# A minibinder at the strand edge of a hydrogenase maturation protease

Let us begin with a tyrosine. It sits midway along a strand of our target, a hydrogenase maturation protease from Bacillaceae, flanked by loops and helices rich in charged residues. Every structure and binding effect we discuss, however believable, is computed rather than measured.

Here is the target: MLVMGIGNVLMQDDGIGVYLTQELMAENTDGQIRFEIGETDVDYCLAQVEENEFLIIIDAVQCRGEKGSLYVFELTELGRMEKGIAAHNYHLFHALSKKQGILIGIEPYEIGFHFGLSAELNGRFPFIKEKVSELIHNIAAAKCK

And here is our 63-residue starting binder: MKMYFIEDKNSSIFHIEDEDGKVVEIIFLELKPEEEALKLAEEPLKVLGKDDAVLLPVSEYNN

In silico complex, binder last:
Amino acid sequence: MLVMGIGNVLMQDDGIGVYLTQELMAENTDGQIRFEIGETDVDYCLAQVEENEFLIIIDAVQCRGEKGSLYVFELTELGRMEKGIAAHNYHLFHALSKKQGILIGIEPYEIGFHFGLSAELNGRFPFIKEKVSELIHNIAAAKCK
Amino acid sequence: MKMYFIEDKNSSIFHIEDEDGKVVEIIFLELKPEEEALKLAEEPLKVLGKDDAVLLPVSEYNN
């Protein structure tokens, strides 16, 4: 199973997938879970996914919802999404829609040219990390059966 | 599509199921009453292509 953090840390909350994945990777004790930091490099991201590997993508998504909300949807459902919801290259999401896995999306508070998370998303980071960690480990446990 | 409202300790949660009963989407919001959570979920449901989901009683949820 591969967990991939995607985003641009120079664009405030657009970096949330990178920051979450870095912390989850540092704390991980499960040898079945691999971690990669893909940032916004499409070719690198695609090269890291092994054949038939279950993929978890962590990224910012703009769904016009409550700021700081989390969304979980299957990668095969990416074709139903409005084209503007990804903060990143839709080519990556289109390529990933053929993979087995999920996208864990976080609704940003702010996206602008500034290094680091917004104060608001920073304040929610521990809560978001706890929920994302629970999701990842529940999926990993189900796959051991 | 079917949708169910669920609460945990800190979250108001919507599970969206396809025709086969598979959970295809989950939305987590800050803990709040169902009515308020539903209003806040309306735009995300539209954006995610799930605005045709029908909210059903949790008693029908088999997970």

That tyrosine is the target's Tyr71. The binder's third strand pairs with the backbone on either side of it, at Leu70 and Val72, while the binder's helix covers the target loop around Cys63. We compare each variant with the parent, the best design so far. Mutated residues always belong to the binder.

## The third strand and the loop after it

Given isoleucine in place of Val24 and tyrosine in place of Lys32, the first variant is expected to fall far short of the parent in binding. Val24, on the strand, only grazes the target's Val72, Phe73 and Glu74, while Lys32, in the loop, forms a salt bridge with its Glu66. The variant has no reliable bound position, and we cannot separate the two mutations.

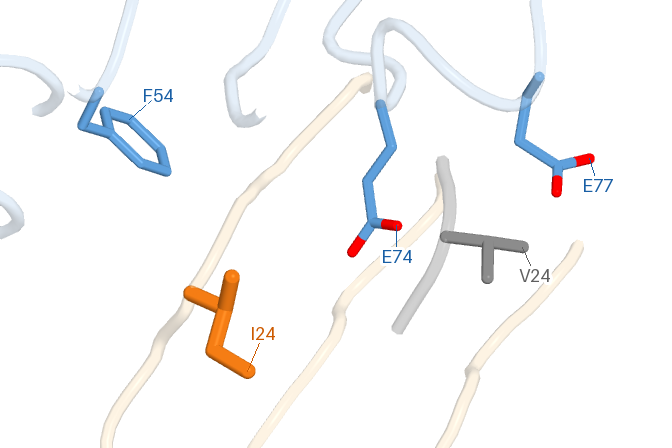
Isoleucine in place of Val24, overlaid on the parent's pose near Phe54, Glu74 and Glu77, with the old side chain gray, the new orange and target residues blue. These views use one predicted model apiece and draw its polar contacts as dashes; a bond that most other predictions lack is treated as absent in the text.

Aspartate in place of Lys32 makes the predicted interaction much weaker than the parent's. No dependable complex emerges, plausibly because attraction to the target's Glu66 becomes repulsion.

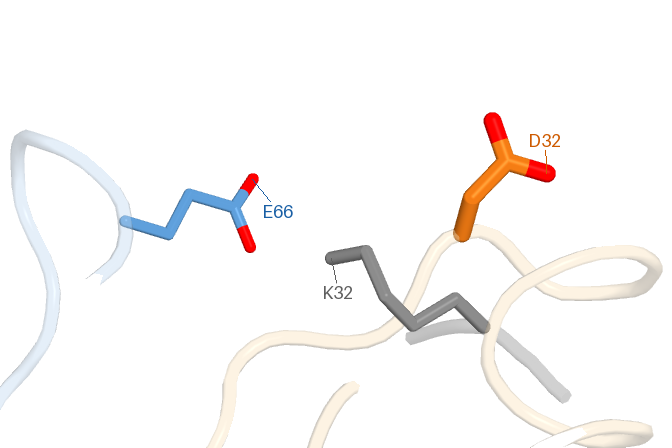
Aspartate in place of Lys32, with the target's Glu66.

## The helix and its neighboring loops

The predicted outcome for methionine in place of Lys46, set against the parent, is a large loss. This helix lysine merely brushes the target's Arg64 and Glu82, yet without it the binder finds no settled placement. Such light contacts hardly explain the result.

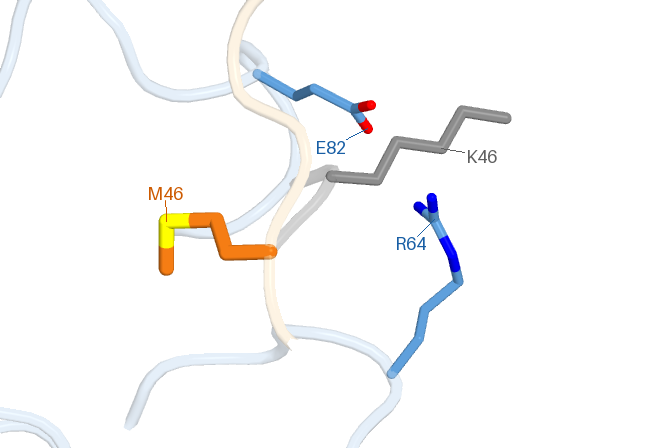
Methionine in place of Lys46, overlaid on the parent's pose near the target's Arg64 and Glu82.

With glutamate in place of Pro44 and tyrosine in place of Asp52, we expect binding far below the parent's. Pro44, in the helix, nestles against the target's Cys63, Arg64, Gly65 and Tyr71; Asp52, in a loop, has no lasting contact. The variant's placement is uncertain. A charge may suit that snug spot poorly, but either mutation could be responsible.

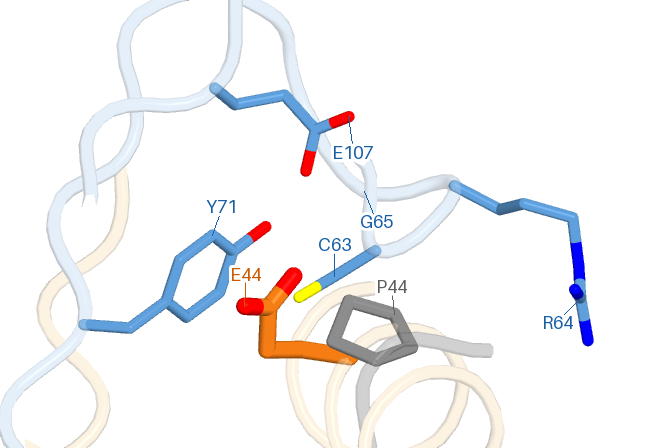
Glutamate in place of Pro44, overlaid on the parent's pose near the target's Cys63, Arg64, Gly65 and Tyr71.

Glutamine in place of Lys46 greatly weakens the modelled interaction, again leaving no trustworthy complex. Since greasy and polar replacements fare alike, the positive charge may matter, perhaps through attraction to the target's Glu82.

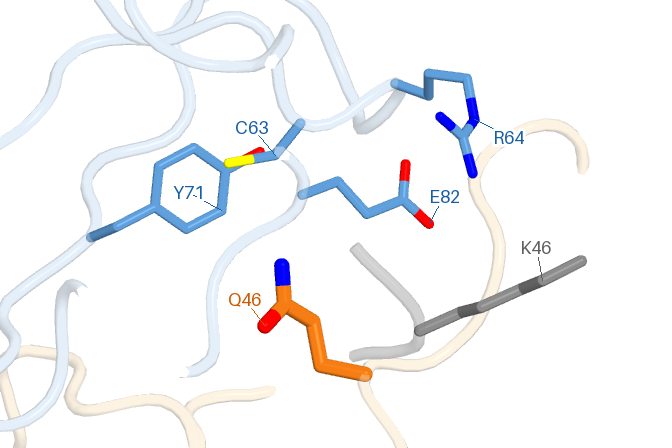
Glutamine in place of Lys46, overlaid on the parent's pose near the target's Arg64 and Glu82.

For proline in place of Val47, the computed outcome is a heavy loss. Valine rests against the target's Cys63 and Ile85, and the variant has no convincing docked position. Proline cannot donate a backbone hydrogen bond, so it probably distorts the helix that presents this nonpolar contact.

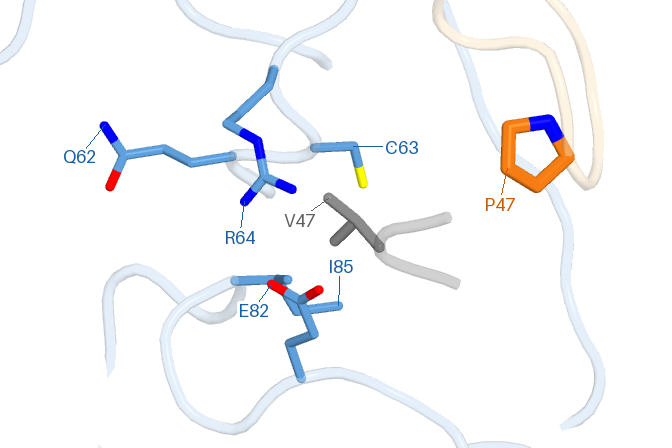
Proline in place of Val47, overlaid on the parent's pose near the target's Cys63 and Ile85.

Given alanine in place of Leu40, the variant is expected to roughly equal the parent, which we keep. This helix leucine skims the target's Gly65 and Glu66; alanine skims only Glu66. The binder's Glu30 and Pro44 lose their packing against Arg124 and Cys63, respectively, at little apparent cost.

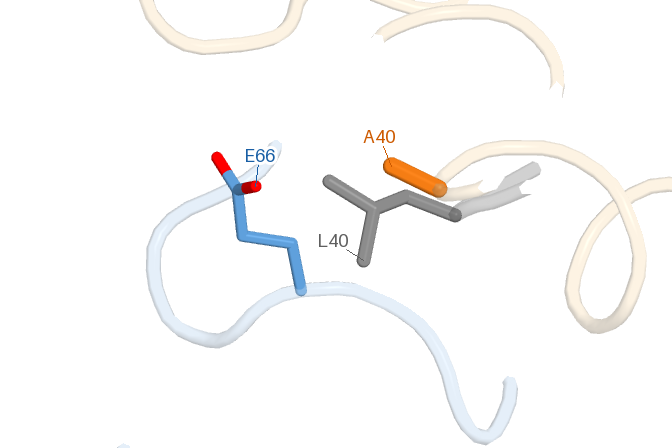
Alanine in place of Leu40, with the target's Glu66.

Leucine in place of Lys32 makes the predicted interaction far weaker. Leucine cannot form the salt bridge to the target's Glu66, and no clear binding arrangement appears. Every replacement here removes the positive charge, which suggests that losing it is damaging even without added repulsion.

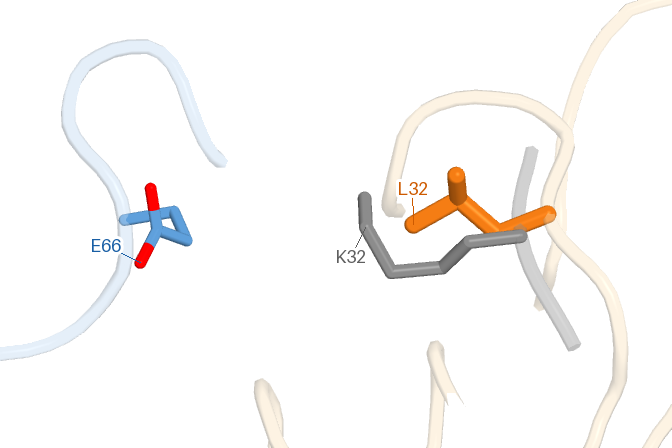
Leucine in place of Lys32, with the target's Glu66.

## The strand edge and the periphery

The predicted outcome for isoleucine in place of Glu25 is a gain, and this variant becomes the parent. Both side chains lie against the target's Phe73. Isoleucine likely makes a better partner for an aromatic ring, and its branched shape suits a strand.

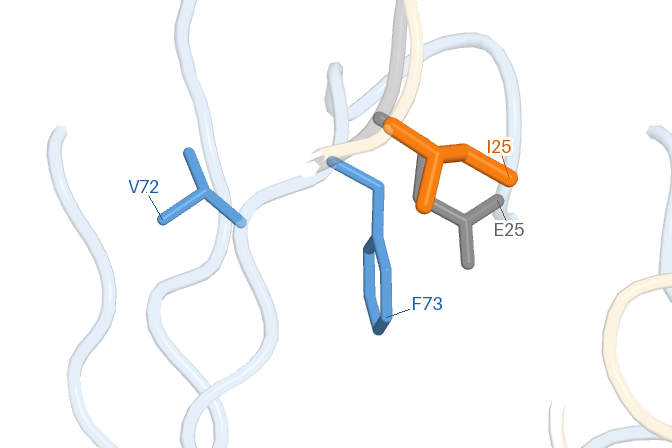
Isoleucine in place of Glu25, with the target's Val72 and Phe73.

With proline in place of Asn62, binding is expected to match the parent's, so we do not carry it forward. Neither residue, in the binder's tail, keeps any contact with the target.

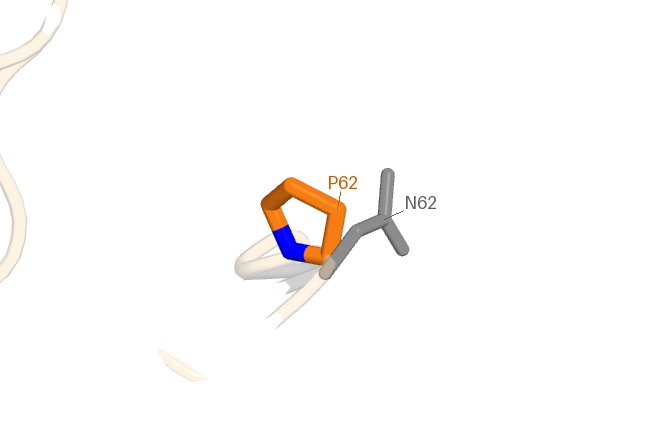
Proline in place of Asn62, with no target residue close enough to draw.

Threonine in place of Val24 strengthens the modelled interaction, giving us a new parent. In the outgoing parent, valine leans on the target's Glu77; threonine instead lightly touches Val72 and Phe73. Notice that the strand pairing shifts: the backbone hydrogen bond to Val72 passes from the binder's Ile26 to Ile25. The binder's Lys22 also trades its salt bridge with Glu74 for one with Glu77, Asn10 leaves the target's Phe127, and Asp8 approaches the like-charged Glu134. The benefit may come from this rearrangement more than from threonine's own contacts.

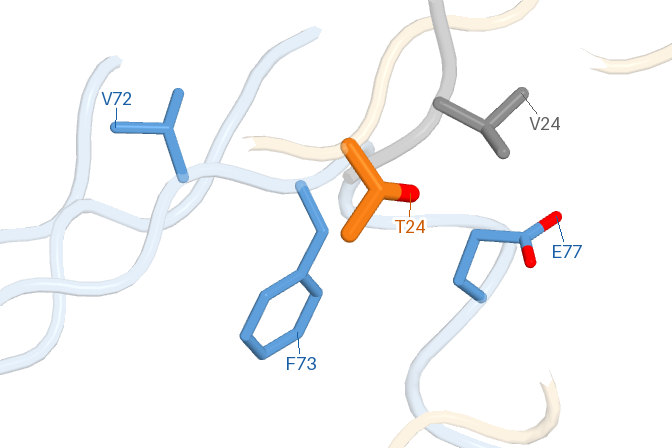
Threonine in place of Val24, with the target's Val72, Phe73 and Glu77.

For valine in place of Leu40, the computed outcome is a wash, and the parent stays. Both graze the target's Gly65 and Glu66. The binder's Phe28 loses its packing on Glu66 and Glu30 its salt bridge with Arg124, yet position 40 again seems tolerant of a smaller side chain.

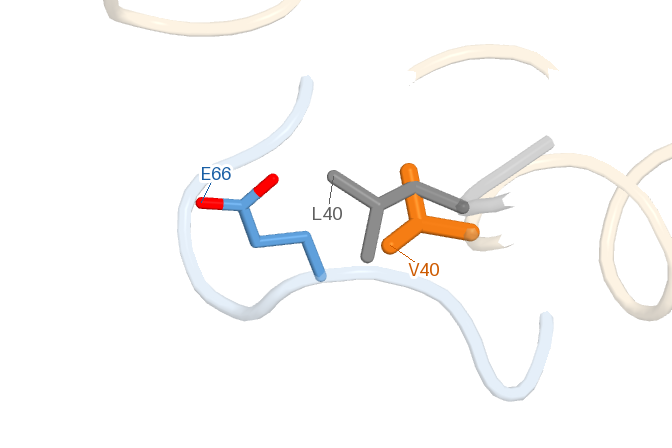
Valine in place of Leu40, with the target's Glu66.

Given asparagine in place of Thr24, we expect the variant to bind less well than the parent. Asparagine goes beyond threonine's light touch, pressing on the target's Phe73 and hydrogen bonding to Glu77. However, the binder's Lys22 loses its salt bridge with Glu77, and Leu48 leaves the target's Cys63. New local contacts apparently fail to repay those losses.

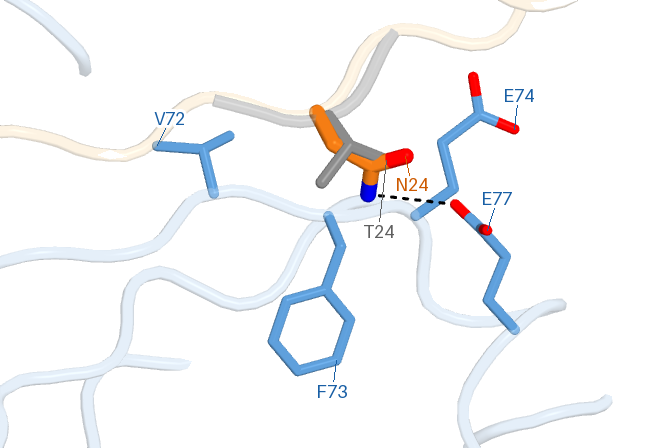
Asparagine in place of Thr24, with the target's Val72, Phe73, Glu74 and Glu77.

Together, glycine in place of Asp52 and proline in place of Asn62 make the predicted interaction stronger, and both enter the parent. Neither loop position holds the target before or after. Elsewhere, the binder's Ser11 gains a hydrogen bond to the target's Lys131, while its Glu36 nears the like-charged Glu66. The effect looks indirect. Proline alone was neutral in an earlier parent, which hints at glycine without isolating it.

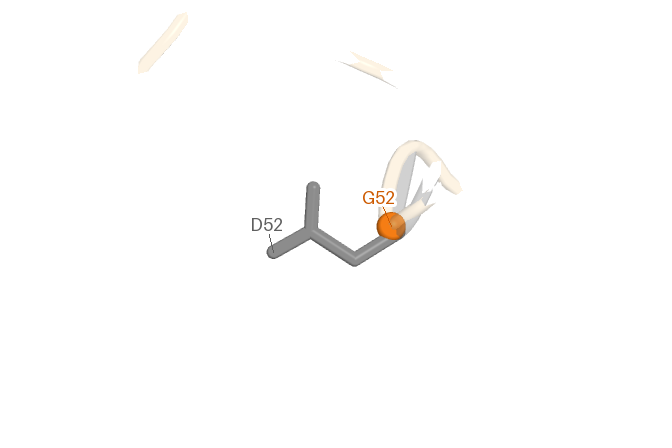
Glycine in place of Asp52, with no target residue close enough to draw.

## Along the paired strands

The predicted outcome for leucine in place of Phe28 is a large loss. The ring, just past the third strand, lies against the target's Glu66; with leucine, no credible complex forms. Its breadth may support the binder's loop, though that contact alone explains little.

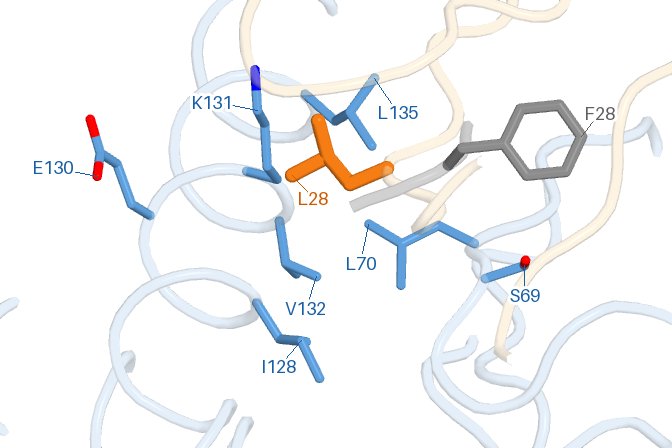
Leucine in place of Phe28, overlaid on the parent's pose near the target's Leu70, Ile128, Lys131 and Leu135.

With tryptophan in place of Ile26 and tyrosine in place of Ile27, binding is expected to fall well short of the parent's. Ile26 meets the target's Tyr71; tryptophan also reaches Gly65 and Ser69, hydrogen bonding to the serine. Tyrosine keeps Ile27's backbone bond and packing with Leu70 and adds Leu135. Other contacts appear too, but the binder's Leu29 leaves the target's Ile128, and Pro44 leaves Tyr71. The rings may crowd out well-fitted neighbors, though we cannot apportion the blame.

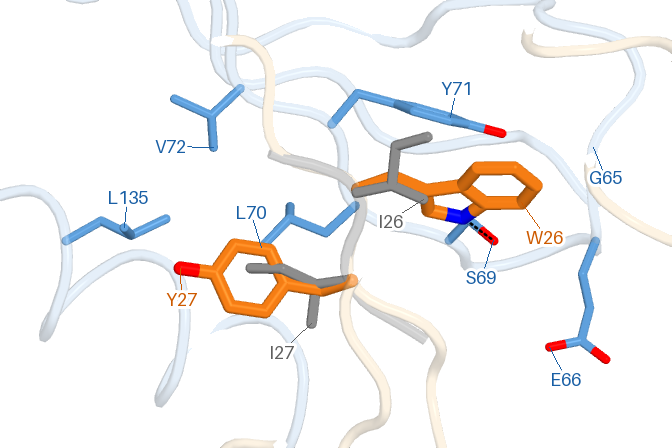
Tryptophan in place of Ile26 and tyrosine in place of Ile27, with the target's Ser69, Leu70, Tyr71 and Leu135.

Asparagine in place of Lys22 leaves the modelled interaction neither stronger nor weaker, so the parent stands. Both strand residues rest on the target's Glu74, suggesting that the charge is dispensable here.

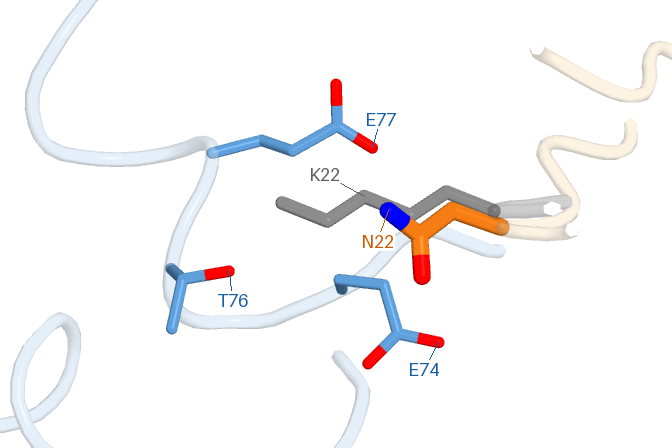
Asparagine in place of Lys22, with the target's Glu74, Thr76 and Glu77.

For tyrosine in place of Lys22 with arginine in place of Phe28, the computed outcome is a severe loss. The parent's residues lie on the target's Glu74 and Glu66, respectively, whereas the variant cannot be placed with confidence. Our leucine result makes losing Phe28 the suspect, but tyrosine may contribute.

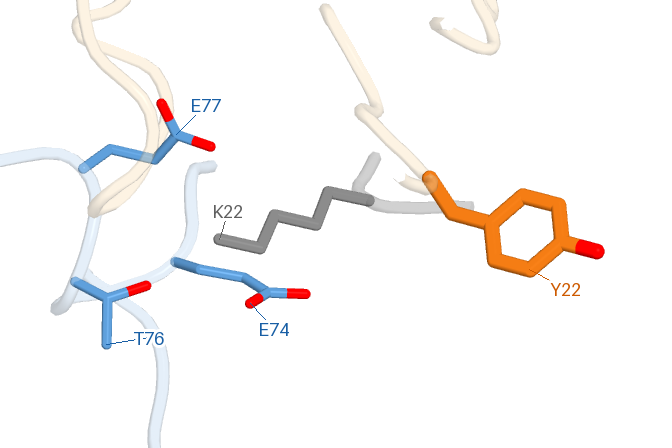
Tyrosine in place of Lys22, overlaid on the parent's pose near the target's Glu74, Thr76 and Glu77.

## What this target wants

Our best design carries Thr24, Ile25, Gly52 and Pro62. It is predicted to bind far better than the start, with a confidently modelled interface.

Its sequence is: MKMYFIEDKNSSIFHIEDEDGKVTIIIFLELKPEEEALKLAEEPLKVLGKDGAVLLPVSEYPN

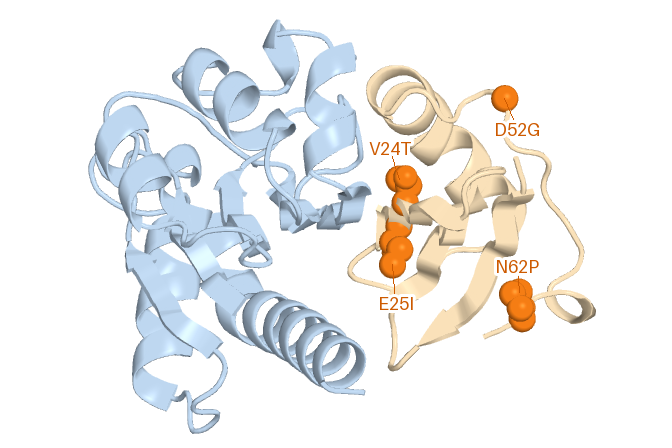
The final complex, with the target pale blue, the binder pale orange and side chains that differ from the start as orange spheres.

The predictions favor a binder strand whose Ile25 and Ile27 pair with the target's Val72 and Leu70, with Ile26 against Tyr71 and a small, branched, polar threonine at 24. Beyond it, they favor an aromatic Phe28, and the final model seats Leu29 against the target's Leu70, Phe127 and Ile128. On the helix, compact nonpolar Pro44, Val47 and Leu48 cover the target's Cys63.

Around this core, the predictions favor lysine at 32, facing the target's Glu66, and at 46, near Glu82. The modelled rim adds salt bridges from the binder's Asp8, Lys9, Glu43 and Lys50 to Lys131, Glu134, Arg64 and Glu77, respectively. Positions 22, 40 and 62 allow some freedom. What the predictions disfavor is removing the lysine at 32 or 46, replacing Phe28, putting proline at 47, or loading both 26 and 27 with large rings, even when those rings make new contacts.